Side-chain substitutions in an antibody Fv directed at a helical protein surface

An arginine projects from one helix of the target, a phosphotyrosine protein phosphatase I domain-containing protein, into a site lined with charged side chains. All structures and effects described here come from computation, and none from binding measurements.

Target sequence: MSSPDGWEGLTQATSEAPKAADIDLIYGKVFKSTEGARVLSHLRSVTIEQPTWFPGEDASFGYVRTGMAEMVRMIEKRIERSNNG

Starting Fv: VH: EVQLQESGPSLVKPSQTLSLTCSVTGDSIEVGYWSWIRKFPGNKLEYMGYINALGSTFYHPSLKSRISITRDTSKNQYYLQLNSVTTEDTATYYCASNYSSVWGAGTTVTVSS VL: DIVLTQSPATLSVTPGDSVSLSCRASQSISDELHWYQQKSHESPRLLIKYASERASGIPSRFSGSGSGTDFTLSINSVETEDFGMYFCQQVYSAPRTFGGGTKLEIK

Predicted complex (target, then binder):
């Protein structure tokens, strides 16, 4: 993305975002592949399976780790929703 | 369709190692997370741990010192070993897929002299 | 560990009654809560995922609601096949944990 200002795109009629179900199927296809599953396992091991907060650390680091873990949770939720079609 | 089936002994003596096998059909155990769960007499459920697509594990802290979950991807099977069992380990043991939330039929293991 | 407290422990009802089962989490888990049904001599069966989404093949009389710490499973007009155990499970953090269960039994 070379432009920091996408304002023209926001003031014009834009195409509709993909439906949530369509995106869930794409996530399912990617992360149910052998290599996708390995990537997801690594992402989980460095986020959800780790402590979010450490003693003596500034709170901003905890918020960052929480955000990274929430992204991994979103990935997993989309995969699970793809199982229901 | 994902199906899971537990197998192993129904009776284990105290201090021995409980060993169970989960056979999986319909999906590859190289994808997703594969767990062991047990139900005690009195209907209390305990999530024991899982093995992931990399072959790495996460264990419930209360079991960490005596639990081992392993797999054989060529057989599409994963395994539970629980060391130094006591009568408190008497339970119905289930294997389960985390993504599809499908459980095996369960196998009852009694720990008794 | 995230503790899930289910209430009541036992619920005695007549077929046709509508009921609500409660699950309370010791900390916020967003919507990351599943509900399972387990009948005698059967494995657990997923009813509701992510607090409110019915699993495939589950009758519409089952519904789920809530987010954060307070969650409810509702059964509209209980049928005879609905009697058994109901468990909630949080899937927010590792290790995943279960509630203590609610037994739905015939009055």
């Amino acid at each position: 993305m070379s432009s920091p200002d996408g304002w023209e795109g926001l003031t014009q009629a834009t195409s509709e975002a993909p439906k949530a179900a369509d995106i869930d199927l794409i996530y399912g296809k990617v992360f149910k592949s052998t290599e996708g599953a390995r990537v997801l396992s690594h992402l989980r091991s460095v986020t959800i399976e780790q402590p979010t907060w450490f003693p003596g650390e500034d709170a901003s680091f905890g918020y960052v780790r929480t955000g990274m873990a929430e992204m991994v949770r979103m990935i997993e939720k989309r995969i699970e929703r793809s199982n229901n079609g | 369709e994902v199906q899971l089936q537990e197998s192993g002994p129904s009776l284990v003596k105290p201090s021995q190692t409980l060993s169970l096998t989960c056979s999986v059909t319909g999906d590859s155990i190289e994808v997703g997370y594969w767990s062991w769960i047990r139900k005690f007499p009195g209907n209390k459920l305990e999530y024991m741990g899982y093995i992931n697509a990399l072959g790495s594990t996460f264990y419930h802290p209360s079991l960490k010192s005596r639990i081992s979950i392993t797999r054989d991807t060529s057989k599409n099977q994963y395994y539970l070993q629980l060391n130094s069992v006591t009568t408190e380990d008497t339970a119905t043991y289930y294997c389960a897929s985390n993504y599809s939330s499908v459980w095996g039929a369960g196998t009852t293991v009694t720990v008794s002299s | 560990d995230i503790v899930l407290t289910q209430s009541p422990a036992t619920l005695s009802v007549t077929p046709g009654d509508s009921v609500s089962l409660s699950c309370r989490a010791s900390q916020s888990i967003s919507d990351e809560l599943h509900w399972y049904q387990q009948k005698s001599h059967e494995s657990p069966r997923l009813l509701i995922k992510y607090a409110s989404e019915r699993a495939s093949g589950i009758p519409s009389r089952f519904s789920g609601s809530g987010s954060g710490t307070d969650f409810t499973l509702s059964i509209n007009s209980v049928e005879t096949e609905d009697f058994g155990m109901y468990f909630c499970q949080q899937v927010y953090s590792a290790p995943r944990t279960f509630g203590g269960g609610t037994k739905l039994e015939i009055k």

Binder residues carry H: (heavy chain) or L: (light chain), target residues have no prefix, and numbering is sequential along each chain. The arginine, R44, lies against H:Y33, hydrogen-bonds to H:Y50 and sits near the like charge of L:R96. CDR-H2 covers the stretch from A37 to H42, while the light chain mainly faces E70 to R81. Each mutant is built on and compared with the current lead, initially the starting Fv.

The mutant combining L:D31->G and L:H34->E is a much poorer predicted binder. In CDR-L1, L:D31 forms a salt bridge with K77, and L:H34 only grazes E80. The mutant cannot be placed reliably on the target, but losing that bridge and bringing an acid toward E80 are both plausible costs.

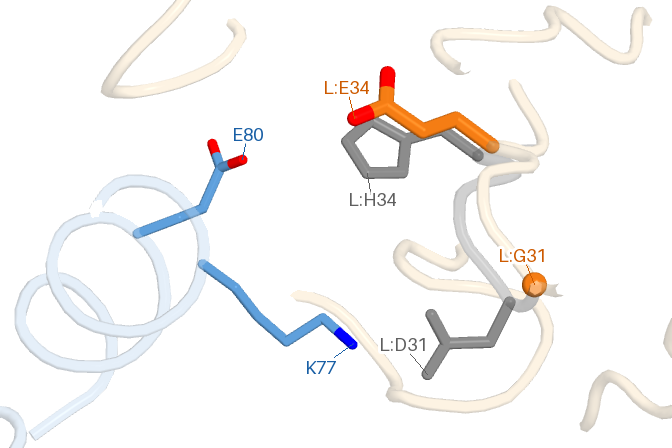
L:D31->G and L:H34->E near K77 and E80, overlaid on the earlier pose, with old side chains gray, new ones orange and target residues blue. These views use one predicted model apiece and draw its polar contacts as dashes; the description keeps to bonds found in a majority of the models.

Together, H:Y33->A and H:L54->S are predicted to weaken binding greatly. The CDR-H1 tyrosine rests on R44 and hydrogen-bonds to E76, and the CDR-H2 leucine lies across R38, S41 and H42. No dependable pose emerges; the smaller replacements presumably leave these surfaces uncovered.

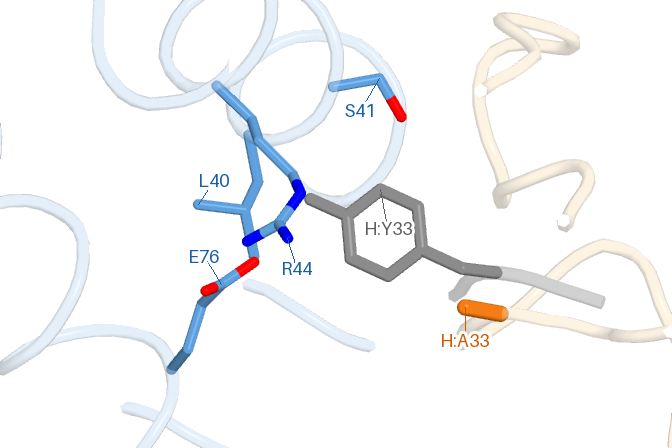
H:Y33->A overlaid on the earlier pose, with L40, S41, R44 and E76.

On its own, H:L54->I gives a far poorer predicted binder, with an uncertain pose. Isoleucine keeps the size and hydrophobicity of leucine but branches nearer the backbone, which suggests that the fit against R38, S41 and H42 depends on shape.

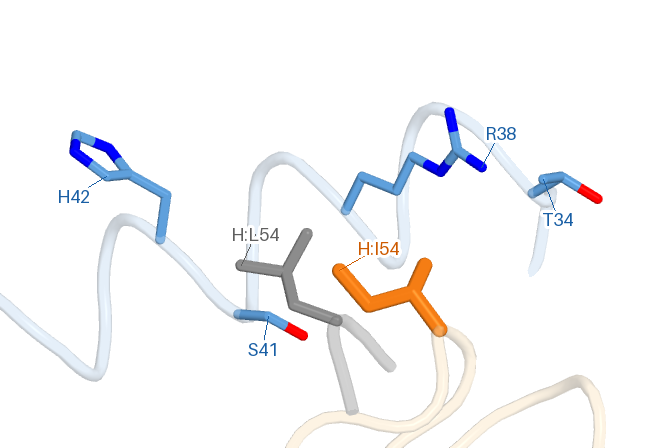
H:L54->I with T34, R38, S41 and H42.

Pairing H:L54->Y with L:Y50->V is predicted to weaken binding sharply. A bulky ring replaces the leucine, while CDR-L2 gives up the ring that lies over K77 and E80. Crowding at the first site or lost coverage at the second could be responsible, although no trustworthy model is available to decide.

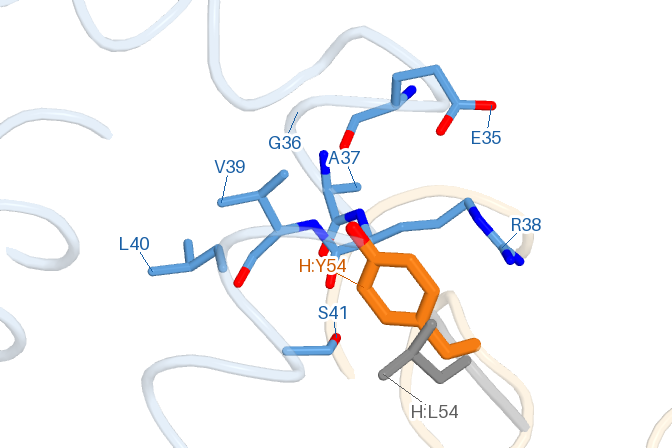
H:L54->Y overlaid on the earlier pose, beside target residues E35 to S41.

With H:Y50->R and H:N52->S, both in CDR-H2, the Fv is a much poorer predicted binder. In the current lead, H:Y50 hydrogen-bonds to R44 and E49, and H:N52 touches S41. The new contacts are unresolved. Arginine could pair with E49, but may be repelled by R44.

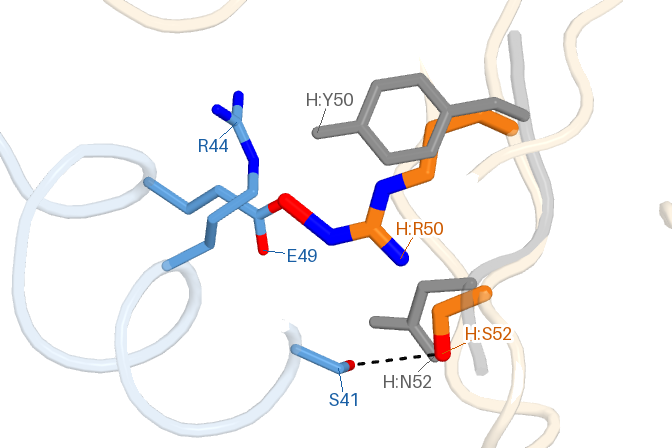
H:Y50->R and H:N52->S with S41, R44 and E49.

The CDR-H3 substitution H:Y99->F is predicted to weaken binding. The tyrosine leans on I79 and makes a backbone-mediated hydrogen bond with N83. Only the hydroxyl is removed, yet the mutant has no reliable pose, and these contacts do not readily explain the decline.

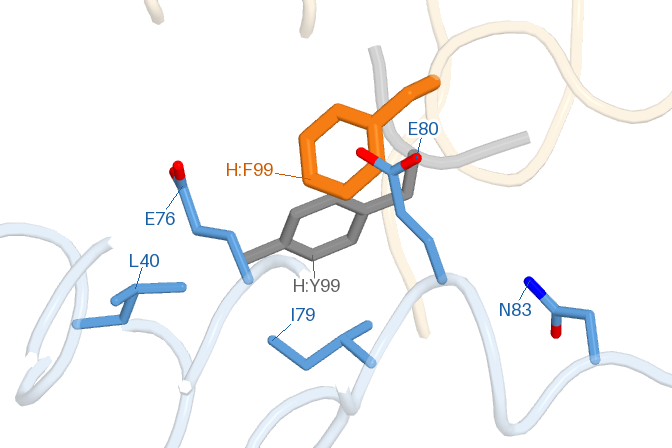
H:Y99->F with L40, E76, I79, E80 and N83.

In CDR-L3, L:Y92->I yields a far poorer predicted binder. The tyrosine hydrogen-bonds to E70 and lies along R73, with which it also shares a backbone hydrogen bond. The mutant's placement is uncertain, but isoleucine has neither the hydroxyl nor the flat face that suits an arginine.

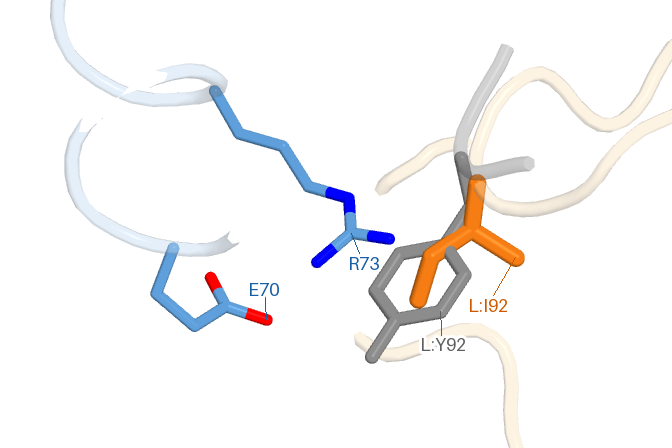
L:Y92->I overlaid on the earlier pose, with E70 and R73.

The combination of H:L54->E and L:Y50->H is predicted to weaken binding substantially. Glutamate might in principle pair with R38, but it replaces the leucine's nonpolar surface, and histidine offers K77 and E80 a smaller, more polar ring. Without a credible pose, the two effects cannot be separated.

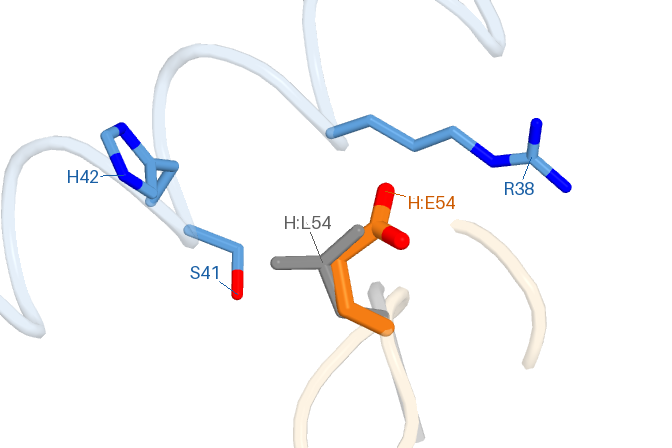
H:L54->E with R38, S41 and H42.

The CDR-H3 substitution H:N98->F is predicted to strengthen binding greatly. The asparagine makes only glancing contact with E80, whereas the phenylalanine packs against R44. An aromatic face can engage both the guanidinium group and the aliphatic stem of arginine, which probably outweighs the loss of the backbone hydrogen bond between H:Y99 and N83. This mutant becomes the current lead.

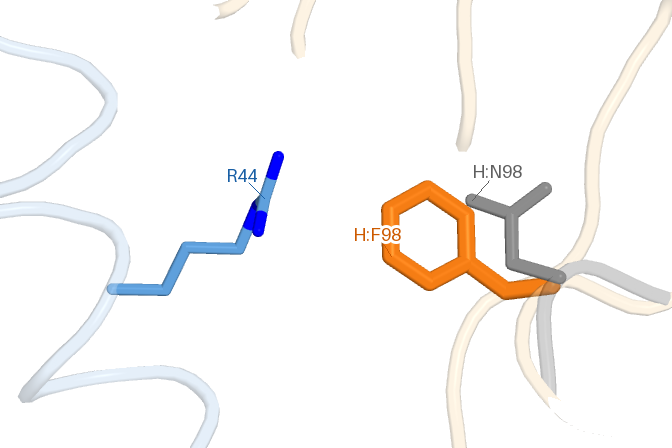
H:N98->F with R44.

Introducing H:L54->D with H:F58->Y gives a much poorer predicted binder. Aspartate still touches R38 but loses S41 and H42, while the ring at H:58 stays against E49. H:Y50 no longer packs against R44, and H:A53 loses its R38 contact and backbone hydrogen bond to S41. New hydrogen bonds to S41 from H:Y33 and H:N52 apparently fail to compensate for a less snug CDR-H2.

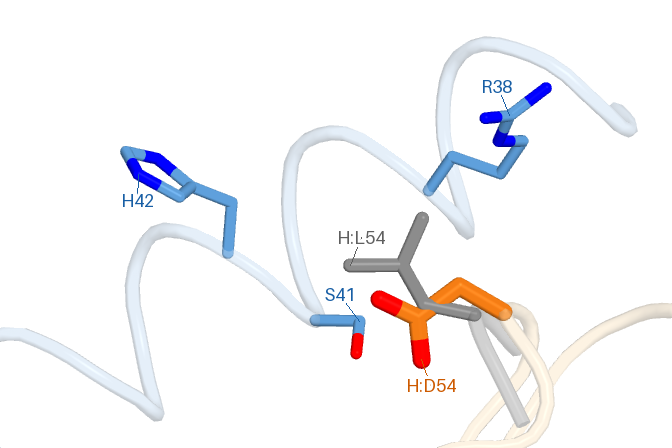
H:L54->D with R38, S41 and H42.

The mutant carrying H:Y99->F and L:E32->Y is a better predicted binder. Phenylalanine keeps the contacts that H:Y99 now makes with L40, E76 and I79 but drops its hydrogen bond to E76, which H:Y33 takes up in place of one to the L40 backbone. In CDR-L1, the glutamate contacts only R73, whereas tyrosine spans E70, R73 and K77 and takes over the E70 hydrogen bond from L:Y92. Either substitution may contribute, and both pass into the current lead.

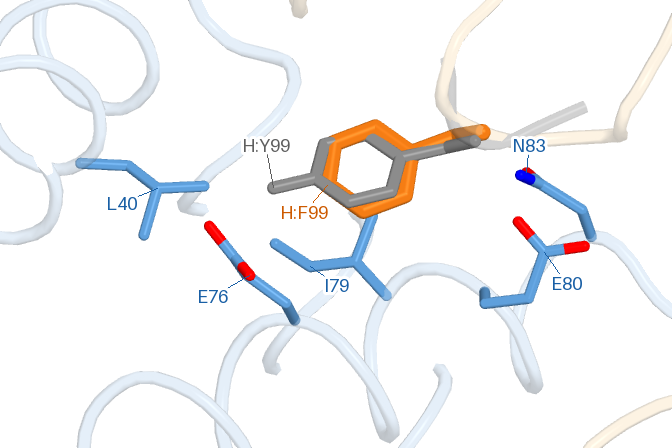
H:Y99->F with L40, E76, I79, E80 and N83.

Enlarging a CDR-L3 residue by L:A94->L is predicted to weaken binding severely. The alanine sits at the edge of contact with R44 and I48. The mutant finds no convincing pose, perhaps because this gap is too narrow for leucine.

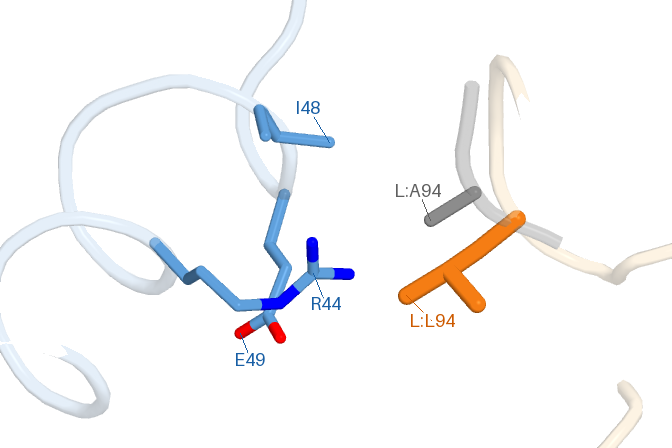
L:A94->L with R44, I48 and E49.

The adjacent substitutions L:Y92->Q and L:S93->F make a far poorer predicted binder. L:Y92 still lies along R73 in the current lead, and L:S93 merely brushes I48. The new arrangement is uncertain, but as with isoleucine, removing the ring from R73 is a possible cost, as is the added bulk next door.

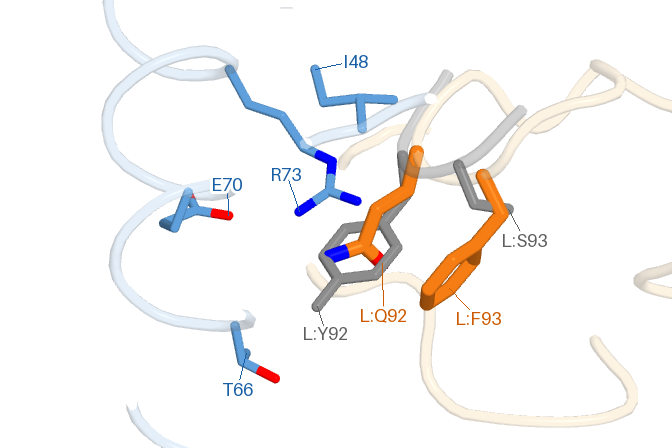
L:Y92->Q and L:S93->F with I48, T66, E70 and R73.

Combined, H:A53->R and L:S56->K are predicted to weaken binding markedly. H:A53 nestles against A37 and R38, with a backbone hydrogen bond to S41, while L:S56 in CDR-L2 scarcely reaches G85. No reliable complex results, though a long cation beside R38 seems the likelier problem.

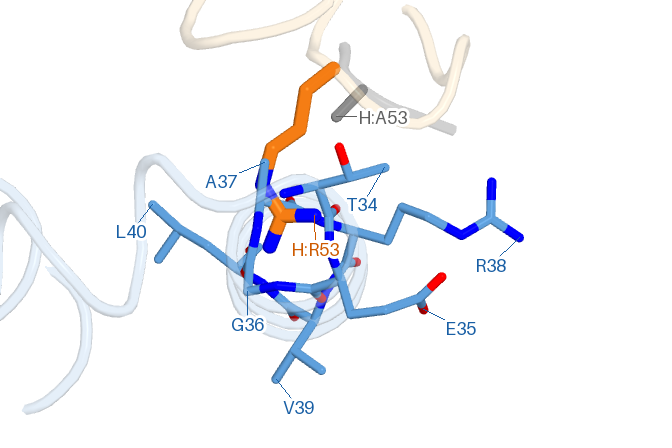
H:A53->R overlaid on the earlier pose, beside target residues T34 to L40.

The reversion H:F99->Y is a poorer predicted binder. The ring still meets L40, E76 and I79, and its hydroxyl regains E76. H:Y33, however, loses its own E76 bond and its packing with L40 and S41, bonding instead to the L40 backbone. The two tyrosines may compete for E76. Phenylalanine is thus favored alongside H:F98 and L:Y32, although it is disfavored in the starting Fv.

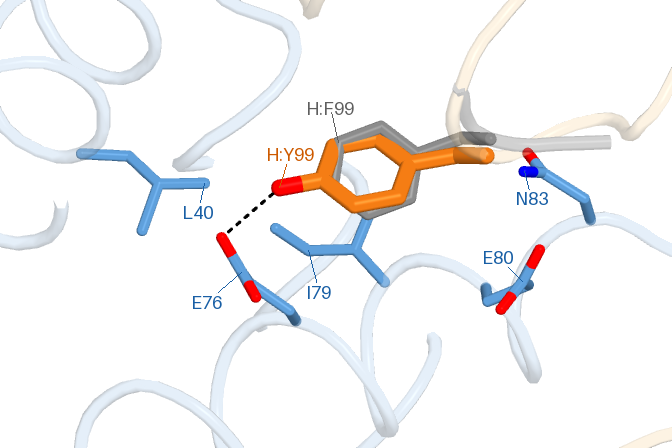
H:F99->Y with L40, E76, I79, E80 and N83.

Making H:L54->E together with H:F99->L is predicted to weaken binding considerably. Glutamate retains R38 and S41 but loses H42, and leucine at H:99 retains E76 and I79 but misses L40. H:Y33 trades its E76 bond for one to the L40 backbone and leaves S41, while H:A53 leaves R38. Thinner packing at both sites is a reasonable explanation.

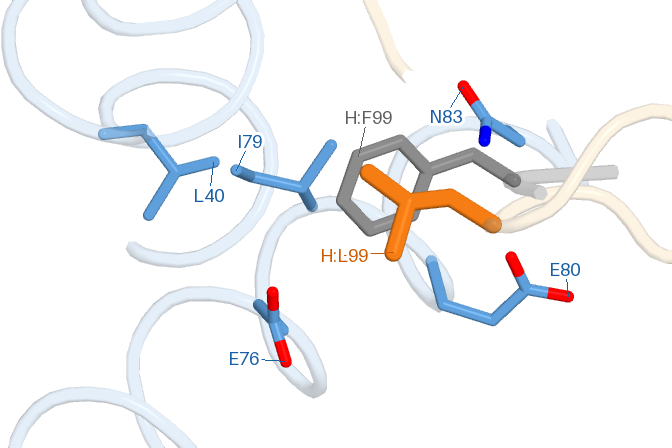
H:F99->L with L40, E76, I79, E80 and N83.

The best design overall carries H:N98->F, H:Y99->F and L:E32->Y. It is a far better predicted binder than the starting Fv, and its interface is modelled with moderate confidence.

Final Fv: VH: EVQLQESGPSLVKPSQTLSLTCSVTGDSIEVGYWSWIRKFPGNKLEYMGYINALGSTFYHPSLKSRISITRDTSKNQYYLQLNSVTTEDTATYYCASFFSSVWGAGTTVTVSS VL: DIVLTQSPATLSVTPGDSVSLSCRASQSISDYLHWYQQKSHESPRLLIKYASERASGIPSRFSGSGSGTDFTLSINSVETEDFGMYFCQQVYSAPRTFGGGTKLEIK

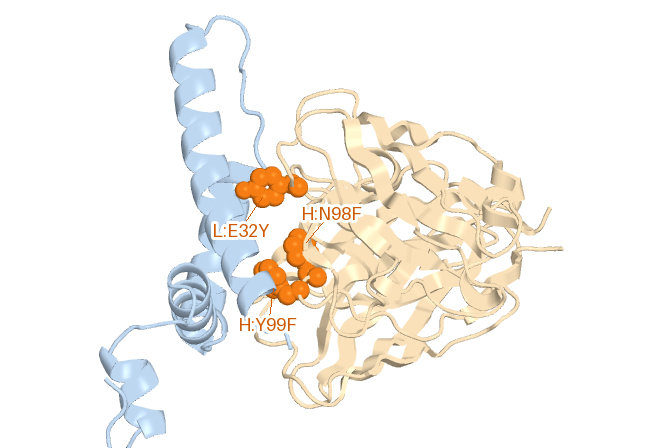
The final complex, with the target pale blue, the binder pale orange and side chains that differ from the start as orange spheres.

The predictions favor aromatic side chains against this target's charged helices. R44 is best served by phenylalanine at H:98, accompanied by tyrosines at H:33 and H:50. In that setting, with L:Y32 present, phenylalanine at H:99 covers L40 and I79 and leaves E76 free for H:Y33. Leucine at H:54 suits the surface formed by R38, S41 and H42, and every mutant that replaces it fares worse.

On the light chain, the favored design places tyrosine at L:92 against R73, with others at L:32 and L:50 covering E70, K77 and E80. Acids at L:31 and L:53 pair with K77 and R81, although these bridges and the latter tyrosines are not tested singly. The predictions argue against stripping rings from the interface, putting charge at H:54, and adding bulk at L:94 or, less certainly, H:53.